Nanobody design against choline kinase

Target, choline kinase: MKAVILTAGQGTRLRPMTDDFPKCLIPVNGKPIIQYQLECIEKNGIGECIIVVGFKGEMVERHLGSQFGNTKLIYIKNDWFKETNNIYSLWLARHHLLEDIILLEGDVLFKPHLLEEIQRSPHPNLAVVDKFQSPMNGTIISANSGFATDMILKINQPVDFDYRDALKTVNIYTFSRATLQDHLLPALEVLVSEGQTDQFYERAIAQLIAQGDLLLATHLIGNGNWAEIDELEDLRKAEEIVARWAN

Starting nanobody, numbered sequentially along the chain: QVQLQESGGGLVQAGGSLRLSCAVSGSNFRAGAMGWYRQAPGKQREFVASIGTSGRTKYRDSVKGRFTISRDNAKNTVYLQMNSLKPEDTAVYYCNALVELLGPEFVLLLYWGQGTQVTVSS

Predicted complex (target, then binder):
Amino acid sequence: MKAVILTAGQGTRLRPMTDDFPKCLIPVNGKPIIQYQLECIEKNGIGECIIVVGFKGEMVERHLGSQFGNTKLIYIKNDWFKETNNIYSLWLARHHLLEDIILLEGDVLFKPHLLEEIQRSPHPNLAVVDKFQSPMNGTIISANSGFATDMILKINQPVDFDYRDALKTVNIYTFSRATLQDHLLPALEVLVSEGQTDQFYERAIAQLIAQGDLLLATHLIGNGNWAEIDELEDLRKAEEIVARWAN
Amino acid sequence: QVQLQESGGGLVQAGGSLRLSCAVSGSNFRAGAMGWYRQAPGKQREFVASIGTSGRTKYRDSVKGRFTISRDNAKNTVYLQMNSLKPEDTAVYYCNALVELLGPEFVLLLYWGQGTQVTVSS
Repeated sequence: MKAVILTAGQGTRLRPMTDDFPKCLIPVNGKPIIQYQLECIEKNGIGECIIVVGFKGEMVERHLGSQFGNTKLIYIKNDWFKETNNIYSLWLARHHLLEDIILLEGDVLFKPHLLEEIQRSPHPNLAVVDKFQSPMNGTIISANSGFATDMILKINQPVDFDYRDALKTVNIYTFSRATLQDHLLPALEVLVSEGQTDQFYERAIAQLIAQGDLLLATHLIGNGNWAEIDELEDLRKAEEIVARWAN
Repeated sequence: QVQLQESGGGLVQAGGSLRLSCAVSGSNFRAGAMGWYRQAPGKQREFVASIGTSGRTKYRDSVKGRFTISRDNAKNTVYLQMNSLKPEDTAVYYCNALVELLGPEFVLLLYWGQGTQVTVSS
């Protein structure tokens, strides 16, 4: 199993902090966001992590080097980070996706034992989710009996959408080697070849679910067990949440 | 060691003005973005304004047009000019700075000042 961290973006909503520094190196309680992620990856015996960098990527490489504990770090550069989104970053990593993966975004913090929990799952494909609560924003999942029936990107959510039973994606997934080879990578190739490089990779996942080509289990992480850092206000909230995990 | 020290707080009548200052002191550092936050009694600390090394600014909507953030890079000092003050601006104002510590390892830390009280009477 390999880890994949997508962290090429400019972090524009964290400006001016991200004018000079990549988002993943911004500290939460004195530790870079990506370091929390790498500690969990290394602790769970994952020997290799693919890090897709873009904005200030050389600073990320200089900070982390080629090794984190027992985990080898491999960098892939998205030189088109201003014009593309995470679907393109994931596609650039395609030649490294030859085994089961844990897929992460470089802006999410999560409880220390999450990766242990999802590695114990019997399901080959898994999405980490939370119950939707205002003011959450982004991609949601409808599920039945612990499996996704629909994945709905924000752009496809009408103003009067009913969120009562919706699950918010945490942007943490596991995919089996078979799913990557037979379904996800081919779907990414089609979308990228058609010029759809400014989209979320979740567009490919949503298509596969709708086509019946992907059985995606849900794993409920729970309120207070994760934080997404997109804006300056999120940093303070994340510090409070992360501090509770150390206790 | 890096330290932040706020000054310029006080008591002012509504419609008045105050200028806050925050100096970053220490050795072997480079200050990145600097900003101001505030905390009223019984409320959470909230963002007020921030400024980058190149002068890019960001403001909380409720202070736009009334507050102006500026910085002096040579002095590692950030300023908040607060005009047309309202009673709801009453809070402890904290500065922060994103600081790169210069050395063999790359170290990036977020430092906070101790805060300065601003009280706006009606």

All structures and binding effects here are computed predictions, with no experimental measurement behind them.

Step 1. In the binder, CDR1's A31 has no steady target contact, while CDR2's T53 hydrogen-bonds to target D20. What does A31P+T53R do? Prediction: It outperforms the starting design in silico and is carried forward. R53 forms a salt bridge with D20, and binder R60 gains one with target E233. P31 makes no steady contact either, so charge pairing is the likelier explanation, though neither mutation is tested alone.

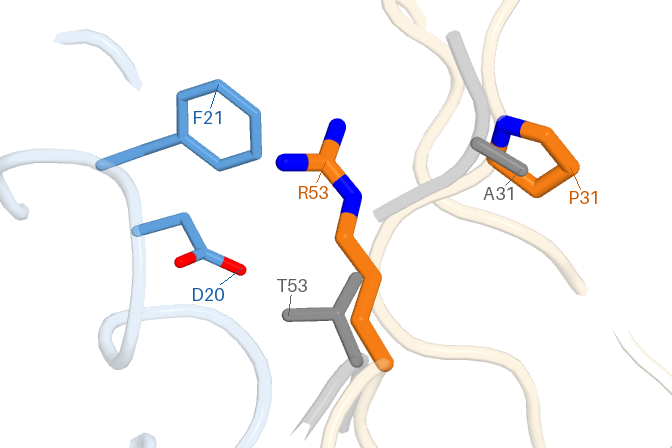
A31P+T53R near target D20 and F21, with old side chains gray, new ones orange and target residues blue. Only one of the repeated predictions is pictured each time, with dashes for its possible hydrogen bonds; only those that persist from model to model count as bonds in the text.

Step 2. In CDR3, binder E100 rests against target F21, and binder L110 grazes target M17, P27, L235 and E239. How does E100W+L110F compare with the best design so far? Prediction: It underperforms badly in silico, with no reliable binding pose. Tryptophan may fit poorly beside F21, but either mutation could be responsible.

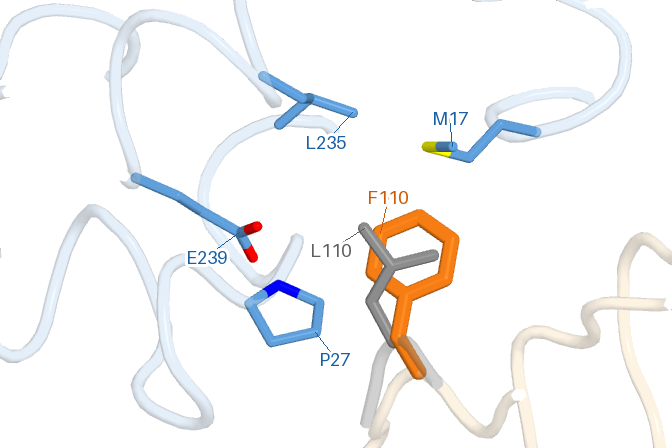
L110F with target M17, P27, L235 and E239.

Step 3. Binder S50 packs against target P16, which its CDR2 neighbour I51 only brushes. What follows from S50R+I51V? Prediction: The variant heavily underperforms in silico and finds no convincing placement. Burying arginine's charge against a nonpolar proline could be costly, although I51V may contribute.

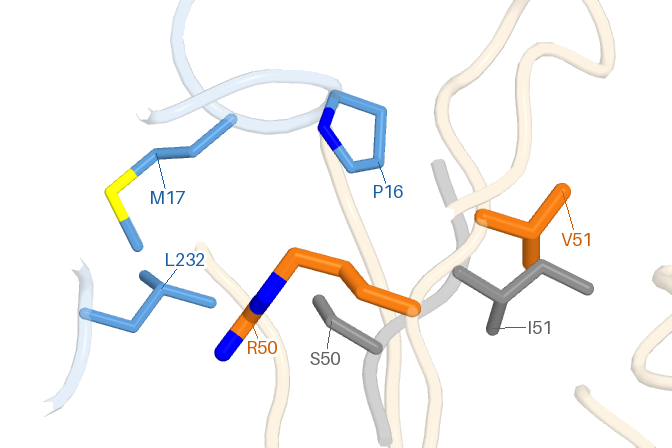
S50R+I51V with target P16, M17 and L232.

Step 4. Binder A33, in CDR1, lies against target P16 and M17, and binder S50 shares P16. How does A33I+S50M fare? Prediction: Lacking a dependable pose, it underperforms by a wide margin in silico. Both side chains suit a nonpolar patch chemically, but branched isoleucine may not fit where alanine already makes contact.

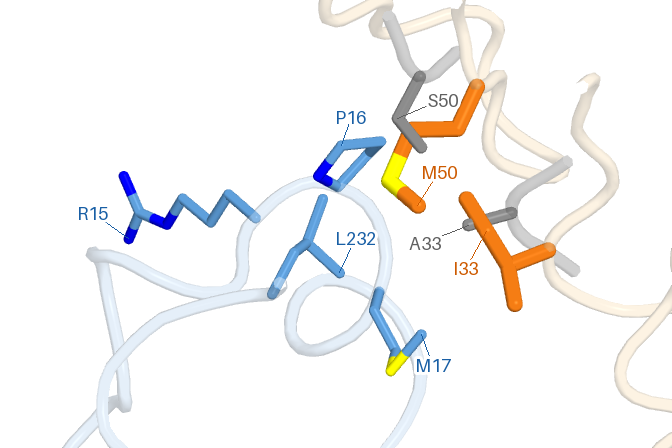
A33I+S50M with target R15, P16, M17 and L232.

Step 5. A33I+E100M changes the binder's alanine on target P16 and M17 and its glutamate on target F21. What is the effect? Prediction: This pair also underperforms severely in silico, leaving the pose unresolved. A second setback with A33I suggests limited room there, though each time another mutation accompanies it.

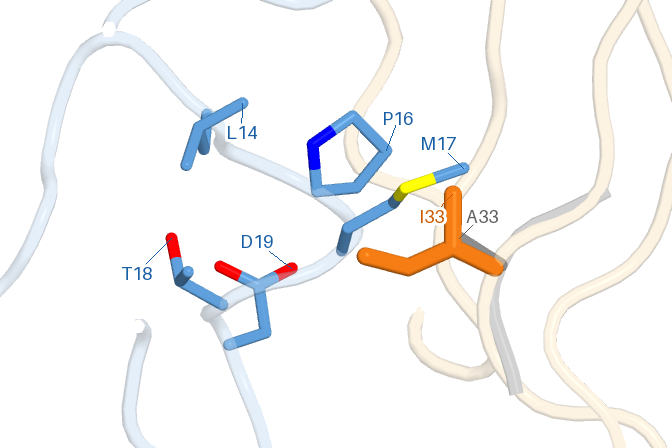
A33I laid onto the earlier design's pose, with target P16, M17 and nearby residues.

Step 6. Binder G52, in CDR2, lightly touches target P16, and binder L109, in CDR3, sits against target G30. Where does G52A+L109F stand? Prediction: It greatly underperforms the best design so far in silico, and no trustworthy complex emerges. CDR2 may need glycine's small size or backbone freedom, or phenylalanine may crowd G30.

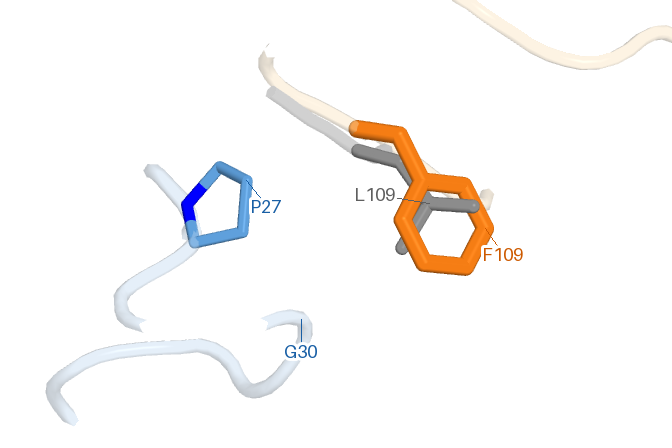
L109F with target P27 and G30.

Step 7. Binder L108, in CDR3, contacts target F21, I26 and P27, while binder G52 skims target P16. What about G52F+L108I? Prediction: In silico it underperforms sharply, again without a credible pose. L108I is conservative, so suspicion falls on losing the glycine, as in step 6.

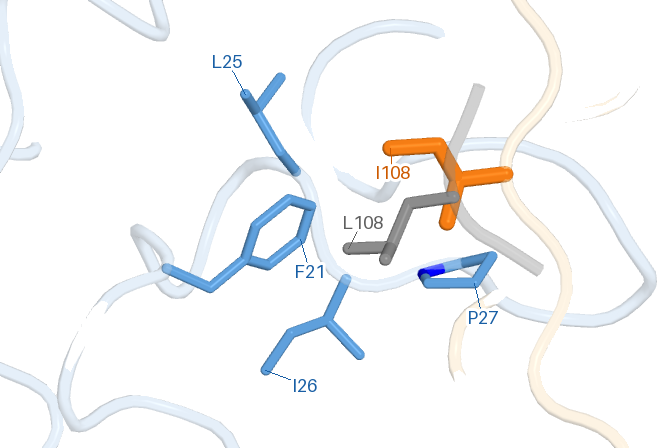
L108I with target F21, L25, I26 and P27.

Step 8. Binder E100 and L108 share target F21, L108 also meets target I26 and P27, and binder L109 covers target G30. How does E100T+L108I+L109G compare? Prediction: It underperforms in silico. I108 packs against target F21, L25 and P27, but T100 and G109 hardly reach the target, and binder F106 loses F21 and L25. Shorter side chains and a more flexible backbone may loosen CDR3.

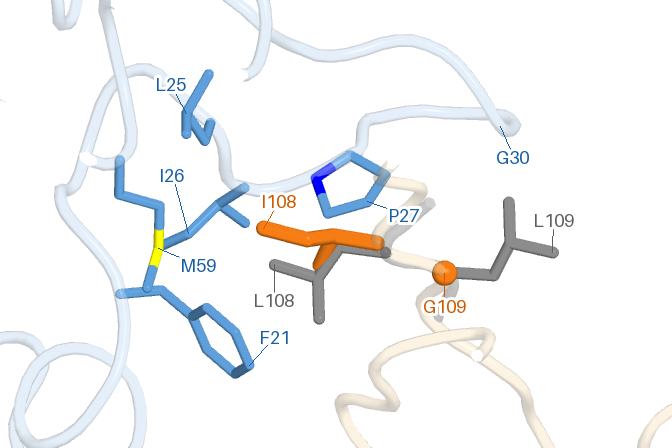
L108I+L109G with target F21, L25, I26, P27, G30 and M59.

Step 9. Binder E105 has no steady contact, L108 rests on target F21, I26 and P27, and L110 grazes target M17, P27, L235 and E239. What comes of E105T+L108I+L110W in CDR3? Prediction: The trio outperforms the best design so far in silico and replaces it. W110 packs against target M17 and P27 and hydrogen-bonds to P27's backbone. I108 meets target F21, L25 and P27, while T105 brushes target R62 and H63. Binder Y37 and F47 lose contacts with target L232 and E233, respectively. Tryptophan's broad ring and NH donor plausibly outweigh that, though the credit cannot be divided.

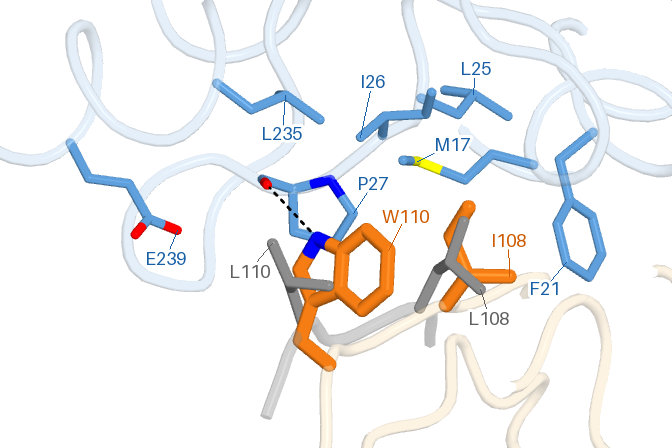
L108I+L110W with target M17, F21, L25, I26, P27, L235 and E239.

Step 10. Binder F106, in CDR3, spans target F21, L25, M59, R62 and H63, and binder I108 meets F21, L25 and P27. What does F106L+I108L do? Prediction: This version underperforms in silico. L108 keeps the same partners, but L106 retains only packing with M59 and a backbone hydrogen bond to H63. Leucine probably cannot cover the surface that the aromatic ring does.

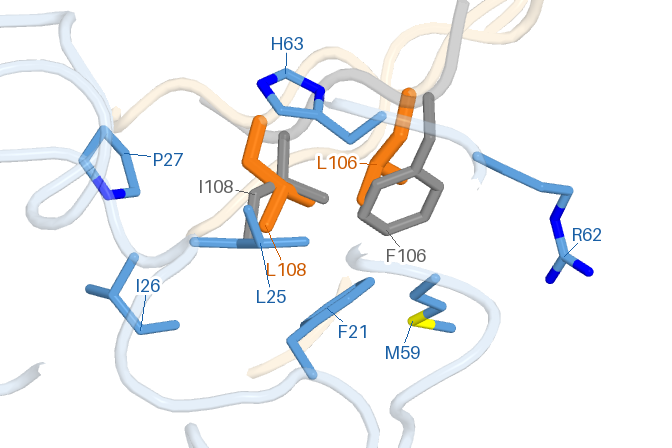
F106L+I108L with target F21, L25, I26, P27, M59, R62 and H63.

Step 11. Binder R56, in CDR2, forms a salt bridge with target D19 and packs against P16 and the like-charged R15. Binder I108 lies on target F21, L25 and P27. How does R56K+I108T fare? Prediction: No reliable pose remains, and it underperforms drastically in silico. Lysine keeps the charge but lacks arginine's flat, hydrogen-bonding tip, while threonine puts a hydroxyl on a nonpolar patch. Either could matter.

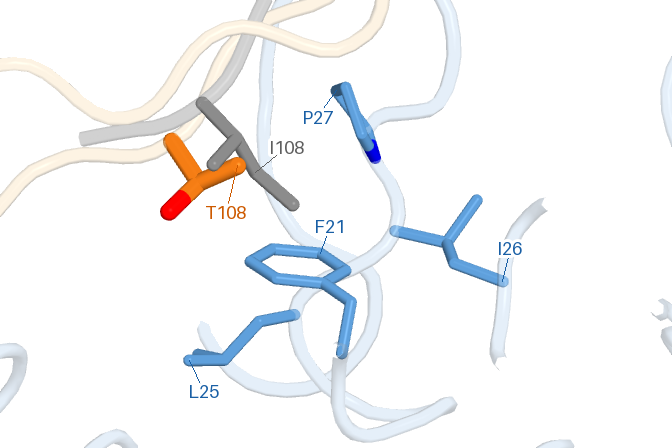
I108T with target F21, L25, I26 and P27.

Step 12. Binder R53 and R56 pair with target D20 and D19, and binder L109 now only skims target P27 and G30. What follows from R53F+R56Y+L109I? Prediction: The result underperforms by far in silico. Y56 still packs against target R15 and P16, but F53 only grazes D20 and I109 only grazes P27. Both salt bridges vanish, a likely cause, and binder F106 loses target F21, L25 and M59.

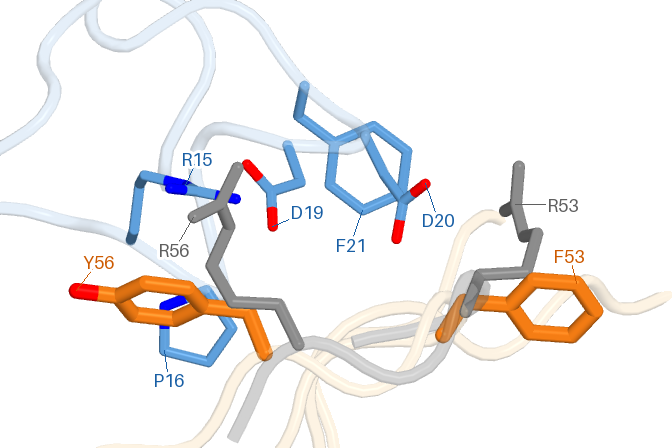
R53F+R56Y with target R15, P16, D19, D20 and F21.

Step 13. Binder S50 sits against target P16, and binder L109 lightly touches target P27 and G30. Where does S50F+L109V stand? Prediction: It outperforms in silico, becoming the best design so far. F50 covers both P16 and M17 of the target, V109 stays peripheral, and binder W110 gains target L235. The added nonpolar packing probably helps. Since phenylalanine fits, size alone is unlikely to explain the results with arginine and methionine at position 50.

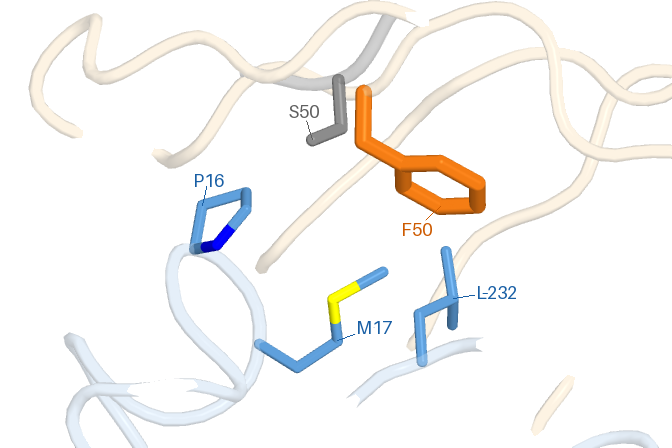
S50F with target P16, M17 and L232.

Step 14. Binder R56 pairs with target D19, while binder W110 contacts target M17, I26, P27 and L235. What is the effect of R56H+W110P? Prediction: The pair strongly underperforms in silico and yields no dependable complex. Histidine, shorter and mostly neutral, probably cannot sustain the salt bridge, and proline offers neither tryptophan's surface nor its hydrogen bond.

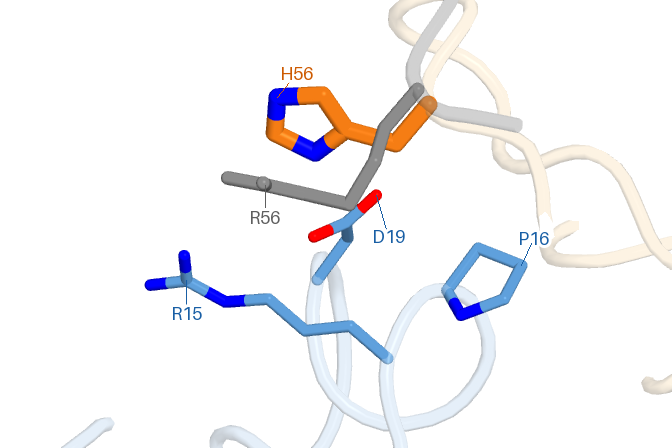
R56H with target R15, P16 and D19.

Step 15. Binder A33 packs against target P16 and M17, and binder R53 pairs with target D20. How does A33S+R53S compare? Prediction: It underperforms the best design so far by a large margin in silico. S33 hydrogen-bonds to the backbone of P16 and M17, and S53 to D20, but the salt bridge disappears and binder F106 loses target F21, L25 and M59. The new hydrogen bonds apparently cannot compensate.

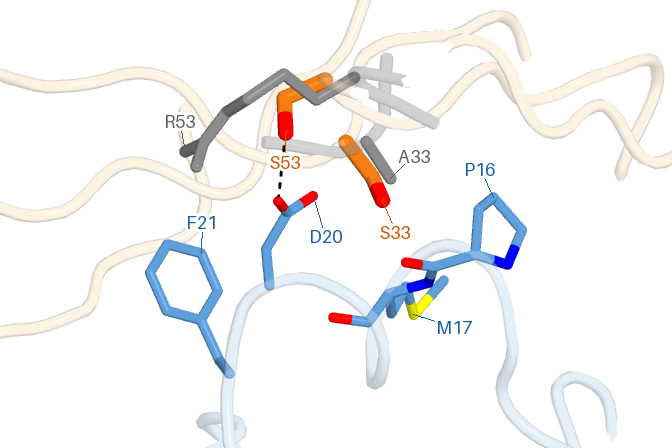
A33S+R53S with target P16, M17, D20 and F21.

The best design overall comes from step 13 and carries A31P+S50F+T53R+E105T+L108I+L109V+L110W. It far outperforms the starting nanobody in silico, with a confidently predicted interface.

Final sequence: QVQLQESGGGLVQAGGSLRLSCAVSGSNFRPGAMGWYRQAPGKQREFVAFIGRSGRTKYRDSVKGRFTISRDNAKNTVYLQMNSLKPEDTAVYYCNALVELLGPTFVIVWYWGQGTQVTVSS

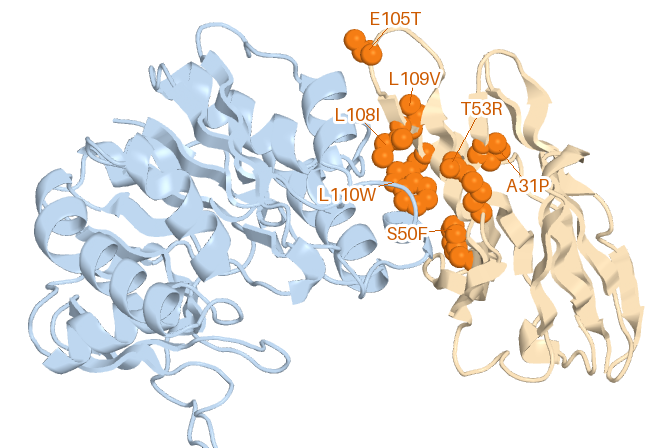
The final complex, with the target pale blue, the binder pale orange and side chains that differ from the start as orange spheres.

The predictions favor broad nonpolar coverage of this target, supported by salt bridges. Target P16 and M17 suit a small alanine at binder position 33 and phenylalanine at 50, while target D20 and D19 suit arginines at 53 and 56. In CDR3, the favored arrangement has F106 across target F21, L25, M59, R62 and H63, an aliphatic residue at 108 on target F21 and P27, and W110 on target M17, I26, P27 and L235. Binder L98 and E100 add packing against target F21, as does framework F47 against target L232.

The predictions disfavor replacing binder A33, G52, E100 or either arginine, shrinking F106 or W110, and putting charge at 50 or a polar side chain at 108. Because mutations always come in groups, each of these preferences remains an inference.